# A nanobody against D-inositol 3-phosphate glycosyltransferase

Target, D-inositol 3-phosphate glycosyltransferase from a Chloroflexota bacterium: MPADEIDRWYAEATLLVFPTLFEGFGLPVLEAMSAGCPVLCTDLPVLHEVGGDAATYVDSRDPQALADAIVALLDDPQERARLSAAGIVRAAEFSWERTARQTLATLRATARPRRA

Starting nanobody binder, numbered sequentially along the chain: QVQLVESGGGLVQAGGSLRLSCAVSGRIDDILFVGWFRQAPGKEREFVAGILWDDGSVYVADSAKGRFTISRDNAKNSVYLQMDSLKPEDTALYYCAAKLRPESLSRPGDLRFPYWGQGTQVTVSS

Predicted complex (target, then binder):
């Protein structure tokens, strides 16, 4: 799923659903979390590093599991509030430099870390 | 702009209680979340508790659950941290911080909290 389609999901949802199997940096997860948008995303190690306990994870290759997870979160306003608050905190504690160093190890060899 | 002023810190015996206040002013209608953070000497700053501005939902860190309560006084635009059963390890400089809603999801704001108070010291003696 292209990055610009992810932006449309933010704008229209009480919940971000990020079901892609490929994401270089987890930036859409961080951006949604920083805005207080609850996140449901694919169960991938790089996305766990970004989201921690502040996102919900699902095997996006299983359409029934994905659908069940979406419905469960849409029907649980308390969990969505918890994810919203936890996400804001997680995003604030997260270093963009740290994300670039850690998550990019799966995708690149040549980029050099910079201090901001 | 948002301004935050903390008060209520002090010296207290272990097992005692304190109530911290954070007076919030400025662009209060744009606030997304207000949180309390703390930093002990030699440690990283850590989140303690926070409140979503719109619906008042609260989020309390595991280290503070069952002992600390966060609340908001809408009339005074103040956020309170009630700290009970205090322990020496709660000794820290406590900061109130605020984050505003982004103007657009396609242009997200700073990942961190842009607005901070000066902090109030809490010291818990054994």
């Amino acid at each position: 799923m292209p990055a610009d389609e992810i932006d449309r999901w933010y704008a229209e949802a009480t919940l971000l659903v990020f079901p892609t199997l490929f994401e270089g940096f987890g930036l859409p997860v961080l951006e949604a979390m920083s805005a207080g948008c609850p996140v449901l995303c694919t169960d991938l190690p790089v996305l766990h590093e970004v989201g921690g306990d502040a996102a919900t994870y699902v095997d996006s290759r299983d359409p029934q599991a994905l659908a069940d997870a979406i419905v469960a979160l849409l029907d649980d306003p308390q969990e969505r509030a918890r994810l919203s608050a936890a996400g804001i905190v997680r995003a604030a504690e997260f270093s963009w430099e740290r994300t670039a160093r850690q998550t990019l190890a799966t995708l690149r060899a040549t980029a050099r870390p910079r201090r901001a | 702009q948002v301004q935050l002023v903390e008060s209520g810190g002090g010296l207290v015996q272990a097992g005692g209680s304190l109530r911290l206040s954070c007076a919030v002013s400025g662009r209060i209608d744009d606030i997304l979340f207000v949180g309390w953070f703390r930093q002990a000497p030699g440690k990283e700053r850590e989140f303690v508790a926070g409140i979503l501005w719109d619906d008042g939902s609260v989020y309390v860190a595991d280290s503070a659950k069952g002992r600390f309560t966060i609340s908001r006084d809408n009339a005074k635009n103040s956020v309170y941290l009630q700290m009970d059963s205090l322990k020496p390890e709660d000794t820290a400089l406590y900061y109130c911080a605020a984050k505003l809603r982004p103007e657009s999801l396609s242009r997200p704001g700073d990942l961190r909290f842009p607005y901070w108070g000066q902090g109030t010291q809490v010291t818990v003696s054994s």

All structures here were computed, and the binding outcomes are predictions drawn from them, not measurements.

## CDR2 at target Ala85, and the CDR3 leucines

The first candidate carried Y59V in CDR2, and per the model, binding moved downward relative to the starting design, which served as the reference. Binder Tyr59 had rested against target Ala85, Ala86 and Val89, a nonpolar patch on one helix. Valine still reached Ala85 and Val89 but lost Ala86. It suited the patch chemically, but was probably too short to cover it.

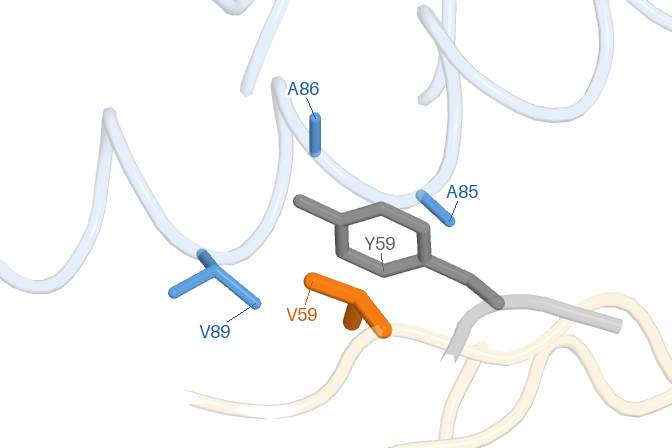
Y59V beside target Ala85, Ala86 and Val89, with the old side chain in gray, the new one in orange and target residues in blue. These views use one predicted model apiece and draw its polar contacts as dashes; the description keeps to bonds found in a majority of the models.

For L105F in CDR3, the takeaway was that predicted binding deteriorated sharply. Binder Leu105 had leaned on target Tyr10, whereas the phenylalanine candidate could not be placed on the target with confidence. Two aromatic rings can pair well, but a bulky, rigid side chain may have been hard to accommodate in this part of the loop.

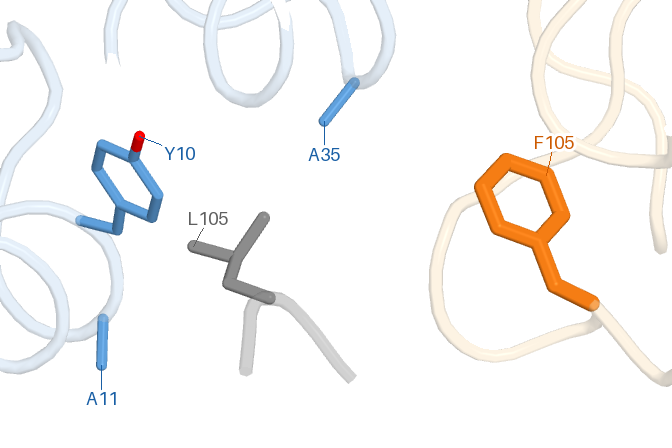
L105F laid onto the earlier design's pose, with target Tyr10, Ala11 and Ala35.

The L111K candidate, also in CDR3, showed much poorer predicted binding. Binder Leu111 had nestled against target Leu30 and Ala91, while its backbone formed a hydrogen bond with that of Ala92. With lysine, no reliable binding arrangement emerged. A plausible cause was the cost of bringing a charged group, which prefers water, into hydrophobic surroundings.

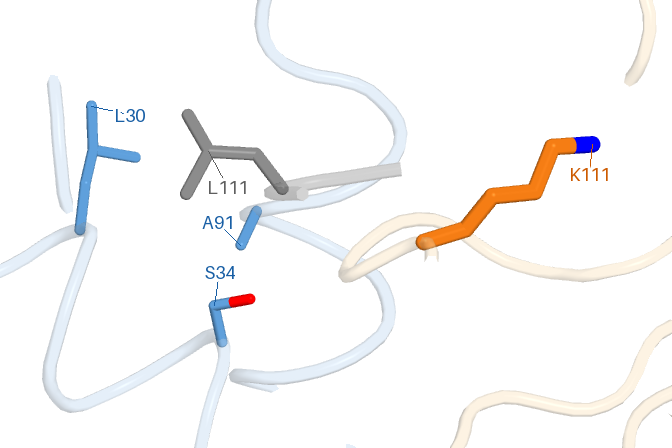
L111K superimposed on the earlier design's pose, with target Leu30, Ser34 and Ala91.

With Y59L, the modelled complex was likely tighter than with the reference. Leucine kept tyrosine's contacts with target Ala85 and Ala86 and gave up Val89. Being one carbon longer than valine and branching farther from the backbone, it may have fitted the two alanines more closely. The change was carried forward, making this candidate the reference.

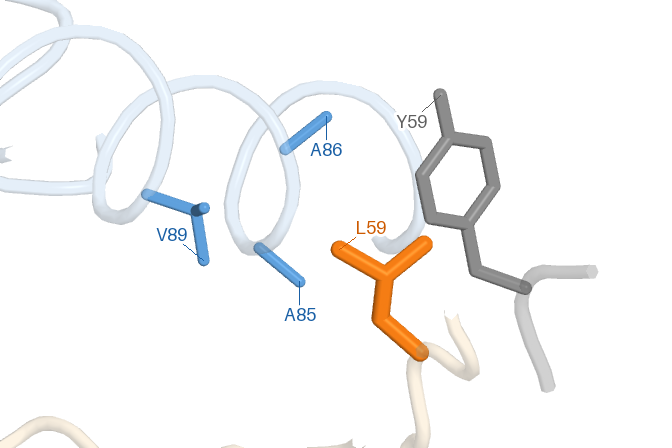
Y59L next to target Ala85, Ala86 and Val89.

## Around target Ile88, and the CDR3 loop

Per the model, L52I in CDR2 moved binding downward. In the new reference, binder Leu52 touched target Ala81 and Ala85, and isoleucine traded Ala81 for Ser84. Farther away, binder Leu105 picked up target Tyr10, but the backbone hydrogen bond between binder Asp110 and target Ser34 disappeared. The two side chains have the same size and similar hydrophobicity, so the position of the branch probably mattered.

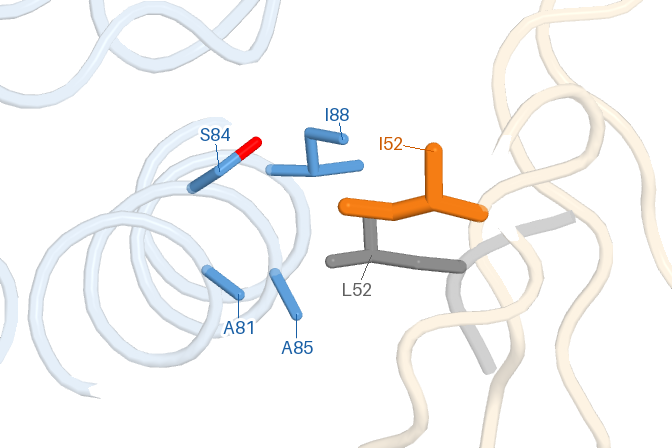
L52I among target Ala81, Ser84, Ala85 and Ile88.

The takeaway for L32F in CDR1 was a large deterioration in predicted binding. Binder Leu32 had sat against target Ala35 and Ile88. Phenylalanine kept both and also reached Gly36 in the adjoining loop, while binder Lys99 gained a contact with Ile88. These added contacts did not explain the loss, although the larger ring may have crowded the site.

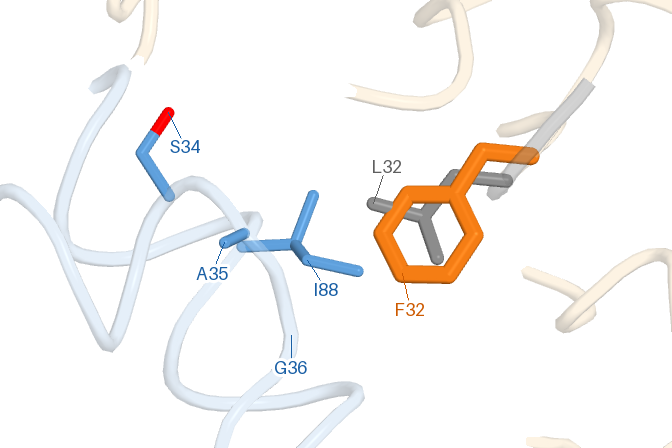
L32F with target Ser34, Ala35, Gly36 and Ile88.

The L105M candidate showed better predicted binding. In the reference, binder Leu105 lay against target Asp4, whereas methionine had no lasting contact with the target. Binder Lys99 also settled onto target Ile88, though that had happened with L32F too. The contacts gave no clear explanation. A flexible, unbranched side chain may have let CDR3 sit more comfortably than leucine or phenylalanine did. This candidate became the reference, now carrying Y59L and L105M.

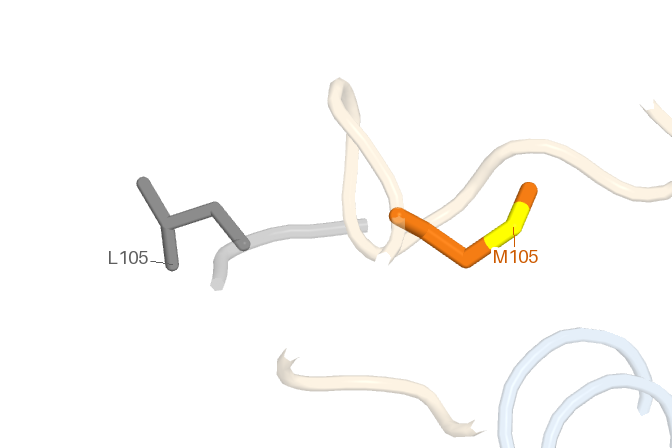
L105M, with the old binder laid onto the new pose and no target residue near enough to be drawn.

The complex bearing F113W in CDR3 was predicted to be far looser than with the reference. Binder Phe113 had bridged target Ile88 and Ala92, but tryptophan reached only Ile88, and nearby binder Leu111 lost target Ala91. The larger double ring probably could not occupy the same space without displacing its neighbours.

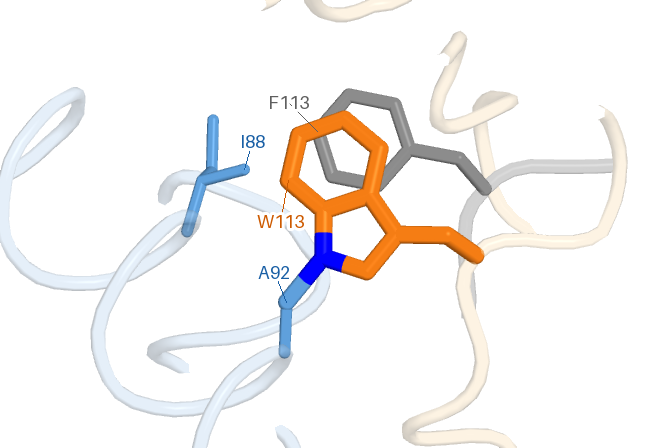
F113W against target Ile88 and Ala92.

Per the model, L32H left binding roughly where it was, and the reference was kept. Histidine held leucine's contact with target Ile88 but let go of Ala35. This suggested that binder position 32 needed neither the Ala35 contact nor a strictly nonpolar side chain. Read alongside phenylalanine, it pointed to a limit on bulk.

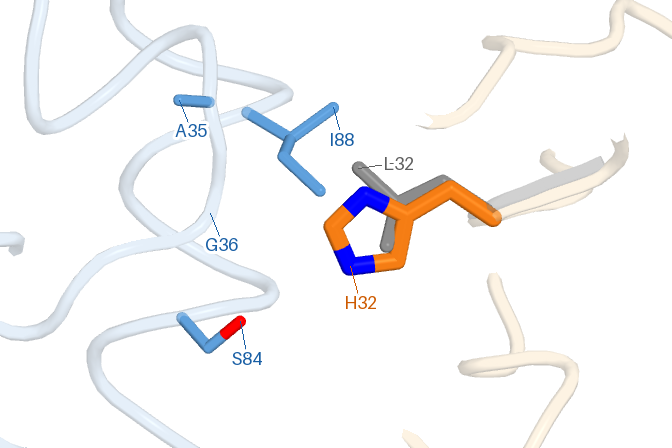
L32H, with the old binder laid onto the new pose, near target Ala35, Gly36, Ser84 and Ile88.

## Target Ser34 and the Ala85 to Val89 patch

For K99G in CDR3, the takeaway was that predicted binding fell steeply. Binder Lys99 had done two jobs, hydrogen bonding to target Ser34 and lying against Ile88. The glycine candidate yielded no dependable model of the complex. With no side chain, glycine could do neither job, and it may also have made the base of the loop more flexible.

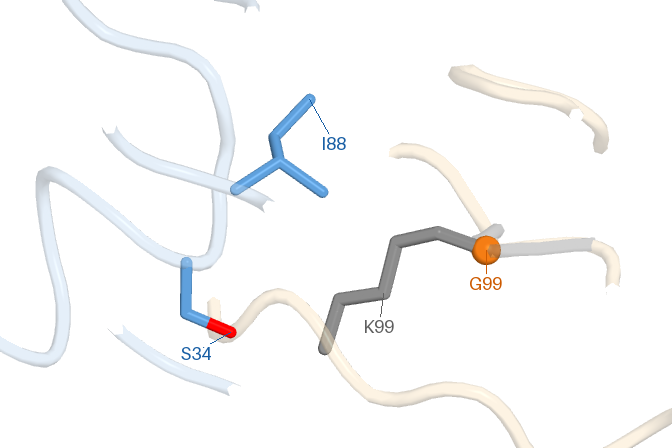
K99G overlaid on the earlier design's pose, with target Ser34 and Ile88.

The F33H candidate, changed in CDR1, showed much poorer predicted binding. Binder Phe33 had covered target Ala85, Ile88 and Val89, and with histidine the binder's placement became uncertain. A smaller, polar ring was probably a poor match for three purely hydrocarbon side chains, even though the neighbouring binder position had tolerated it.

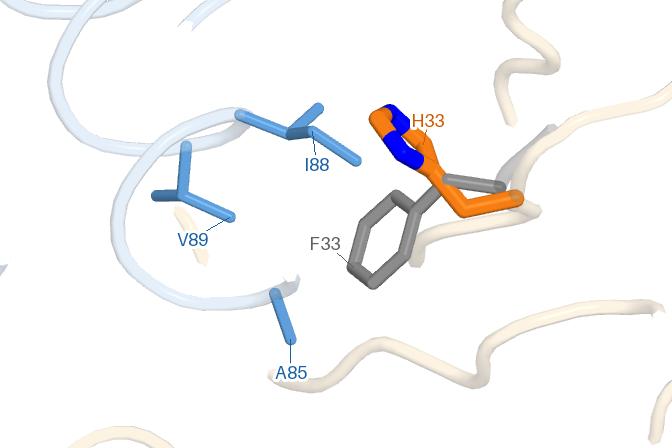
F33H laid onto the earlier design's pose, facing target Ala85, Ile88 and Val89.

With K99D, the modelled complex was likely much looser than with the reference. Aspartate lost lysine's hydrogen bond to target Ser34 and only grazed Ile88. The Asp110 backbone bond to Ser34 went too, as did the contacts of binder Leu52 with target Ala81 and binder Leu111 with target Leu30.

New contacts did not compensate: binder Pro102 met target Asp7, and binder Arg112 touched target Ala92 and made a backbone hydrogen bond to Trp96. Together with glycine, this suggested that the position needed lysine's long reach and hydrogen-bond donor. Any separate effect of reversing the charge could not be isolated.

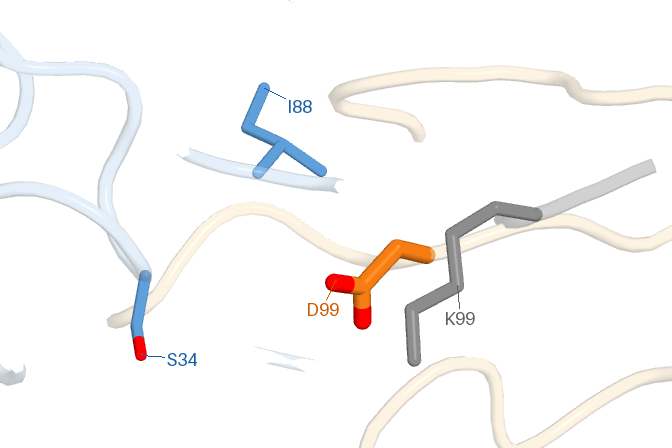
K99D beside target Ser34 and Ile88.

## CDR1 and CDR2 along the Ala81 to Val89 helix

Per the model, S57R in CDR2 moved binding far downward. Binder Ser57 had only brushed target Ala81. Arginine made fuller contact with it, but the whole binder shifted. Binder Leu111 gained a backbone-to-backbone hydrogen bond with target Ala92, while framework residues Phe37 and Arg45 both came away from target Trp96. Making room for a long side chain at one edge seemed to have cost packing elsewhere.

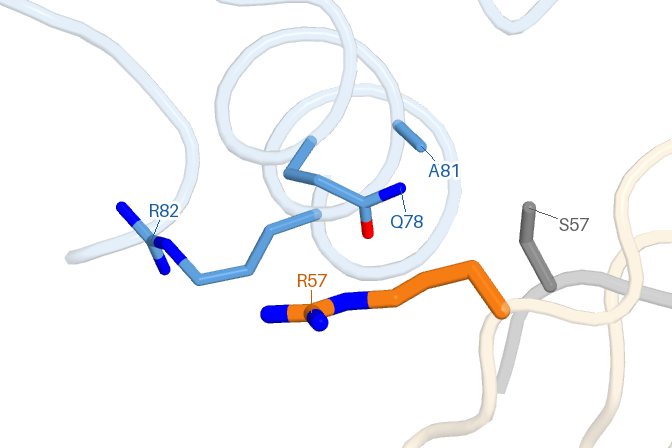
S57R near target Gln78, Ala81 and Arg82.

The takeaway for L59F was that predicted binding deteriorated greatly. Binder Leu59 had sat on target Ala85 and Ala86, while phenylalanine gave no trustworthy arrangement of the two proteins. Ring size alone could not account for this, since the starting design had bound with tyrosine here in the model. The missing hydroxyl or the intervening L105M change may have mattered, but the cause remained unresolved.

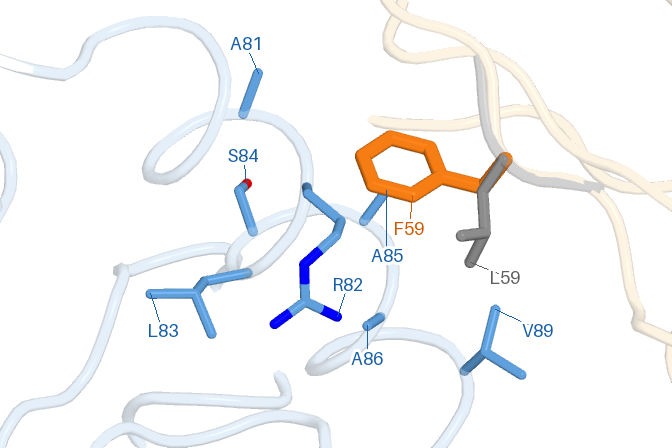
L59F superimposed on the earlier design's pose, along target Ala81 to Ala86 and Val89.

The F33M candidate showed far poorer predicted binding. Methionine touched the same target residues as phenylalanine, namely Ala85, Ile88 and Val89, so the contacts alone did not explain the drop. Taken with histidine, the result suggested that this patch needed a broad, rigid and nonpolar face, which neither replacement fully supplied.

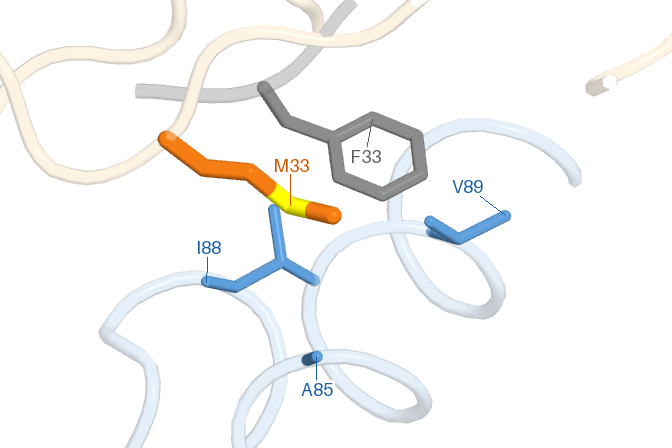
F33M over target Ala85, Ile88 and Val89.

The complex bearing L52V was predicted to be much looser than with the reference. Valine kept leucine's contact with target Ala85 but lost Ala81, as isoleucine had. Both replacements branch next to the backbone, and valine is also shorter, so leucine's shape was probably what allowed binder position 52 to span both alanines.

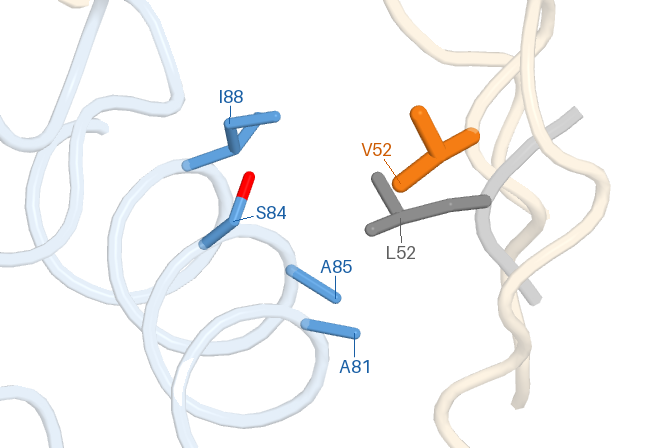
L52V among target Ala81, Ser84, Ala85 and Ile88.

## The whole interface

The best design carried Y59L and L105M. It was predicted to bind far better than the starting nanobody, and its interface was modelled with confidence.

Final sequence: QVQLVESGGGLVQAGGSLRLSCAVSGRIDDILFVGWFRQAPGKEREFVAGILWDDGSVLVADSAKGRFTISRDNAKNSVYLQMDSLKPEDTALYYCAAKLRPESMSRPGDLRFPYWGQGTQVTVSS

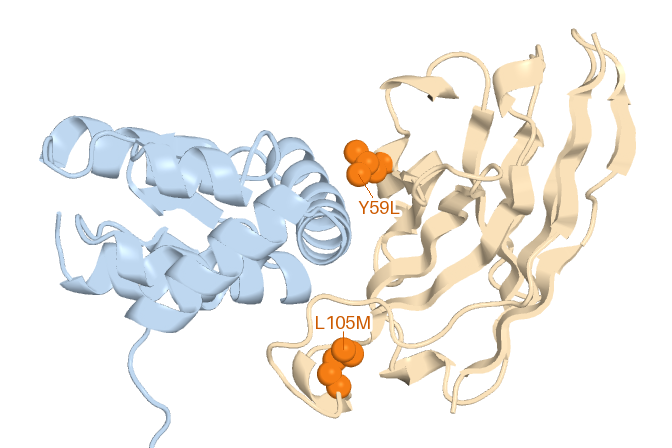
The final complex, with the target in pale blue, the binder in pale orange and the Y59L and L105M side chains as orange spheres.

The predictions favored closely fitted nonpolar side chains along the target's surface from Ala81 to Ala92. That meant phenylalanine at binder position 33 over Ala85, Ile88 and Val89, and at 113 over Ile88 and Ala92. Leucine was preferred at 52 and 59 against the alanines, and at 111 against Leu30, Ala91 and Ser95. Position 32 accepted leucine or histidine beside Ile88.

Target Ser34 was the polar anchor, hydrogen bonded by binder Lys99 and through a backbone bond with binder Asp110. Methionine was favored at 105 despite making no steady contact, and serine over arginine at 57. Binder framework residues also contributed, with Phe47 on target Val89 and Phe37, Arg45 and Trp116 on target Trp96, though none was varied.

The predictions argued against phenylalanine at 32, 59 or 105, tryptophan at 113, branching next to the backbone at 52 or 59, and lysine at 111. They also disfavored giving up Phe33 or Lys99. On this target, they rewarded a matching side-chain shape more consistently than extra bulk or added contacts.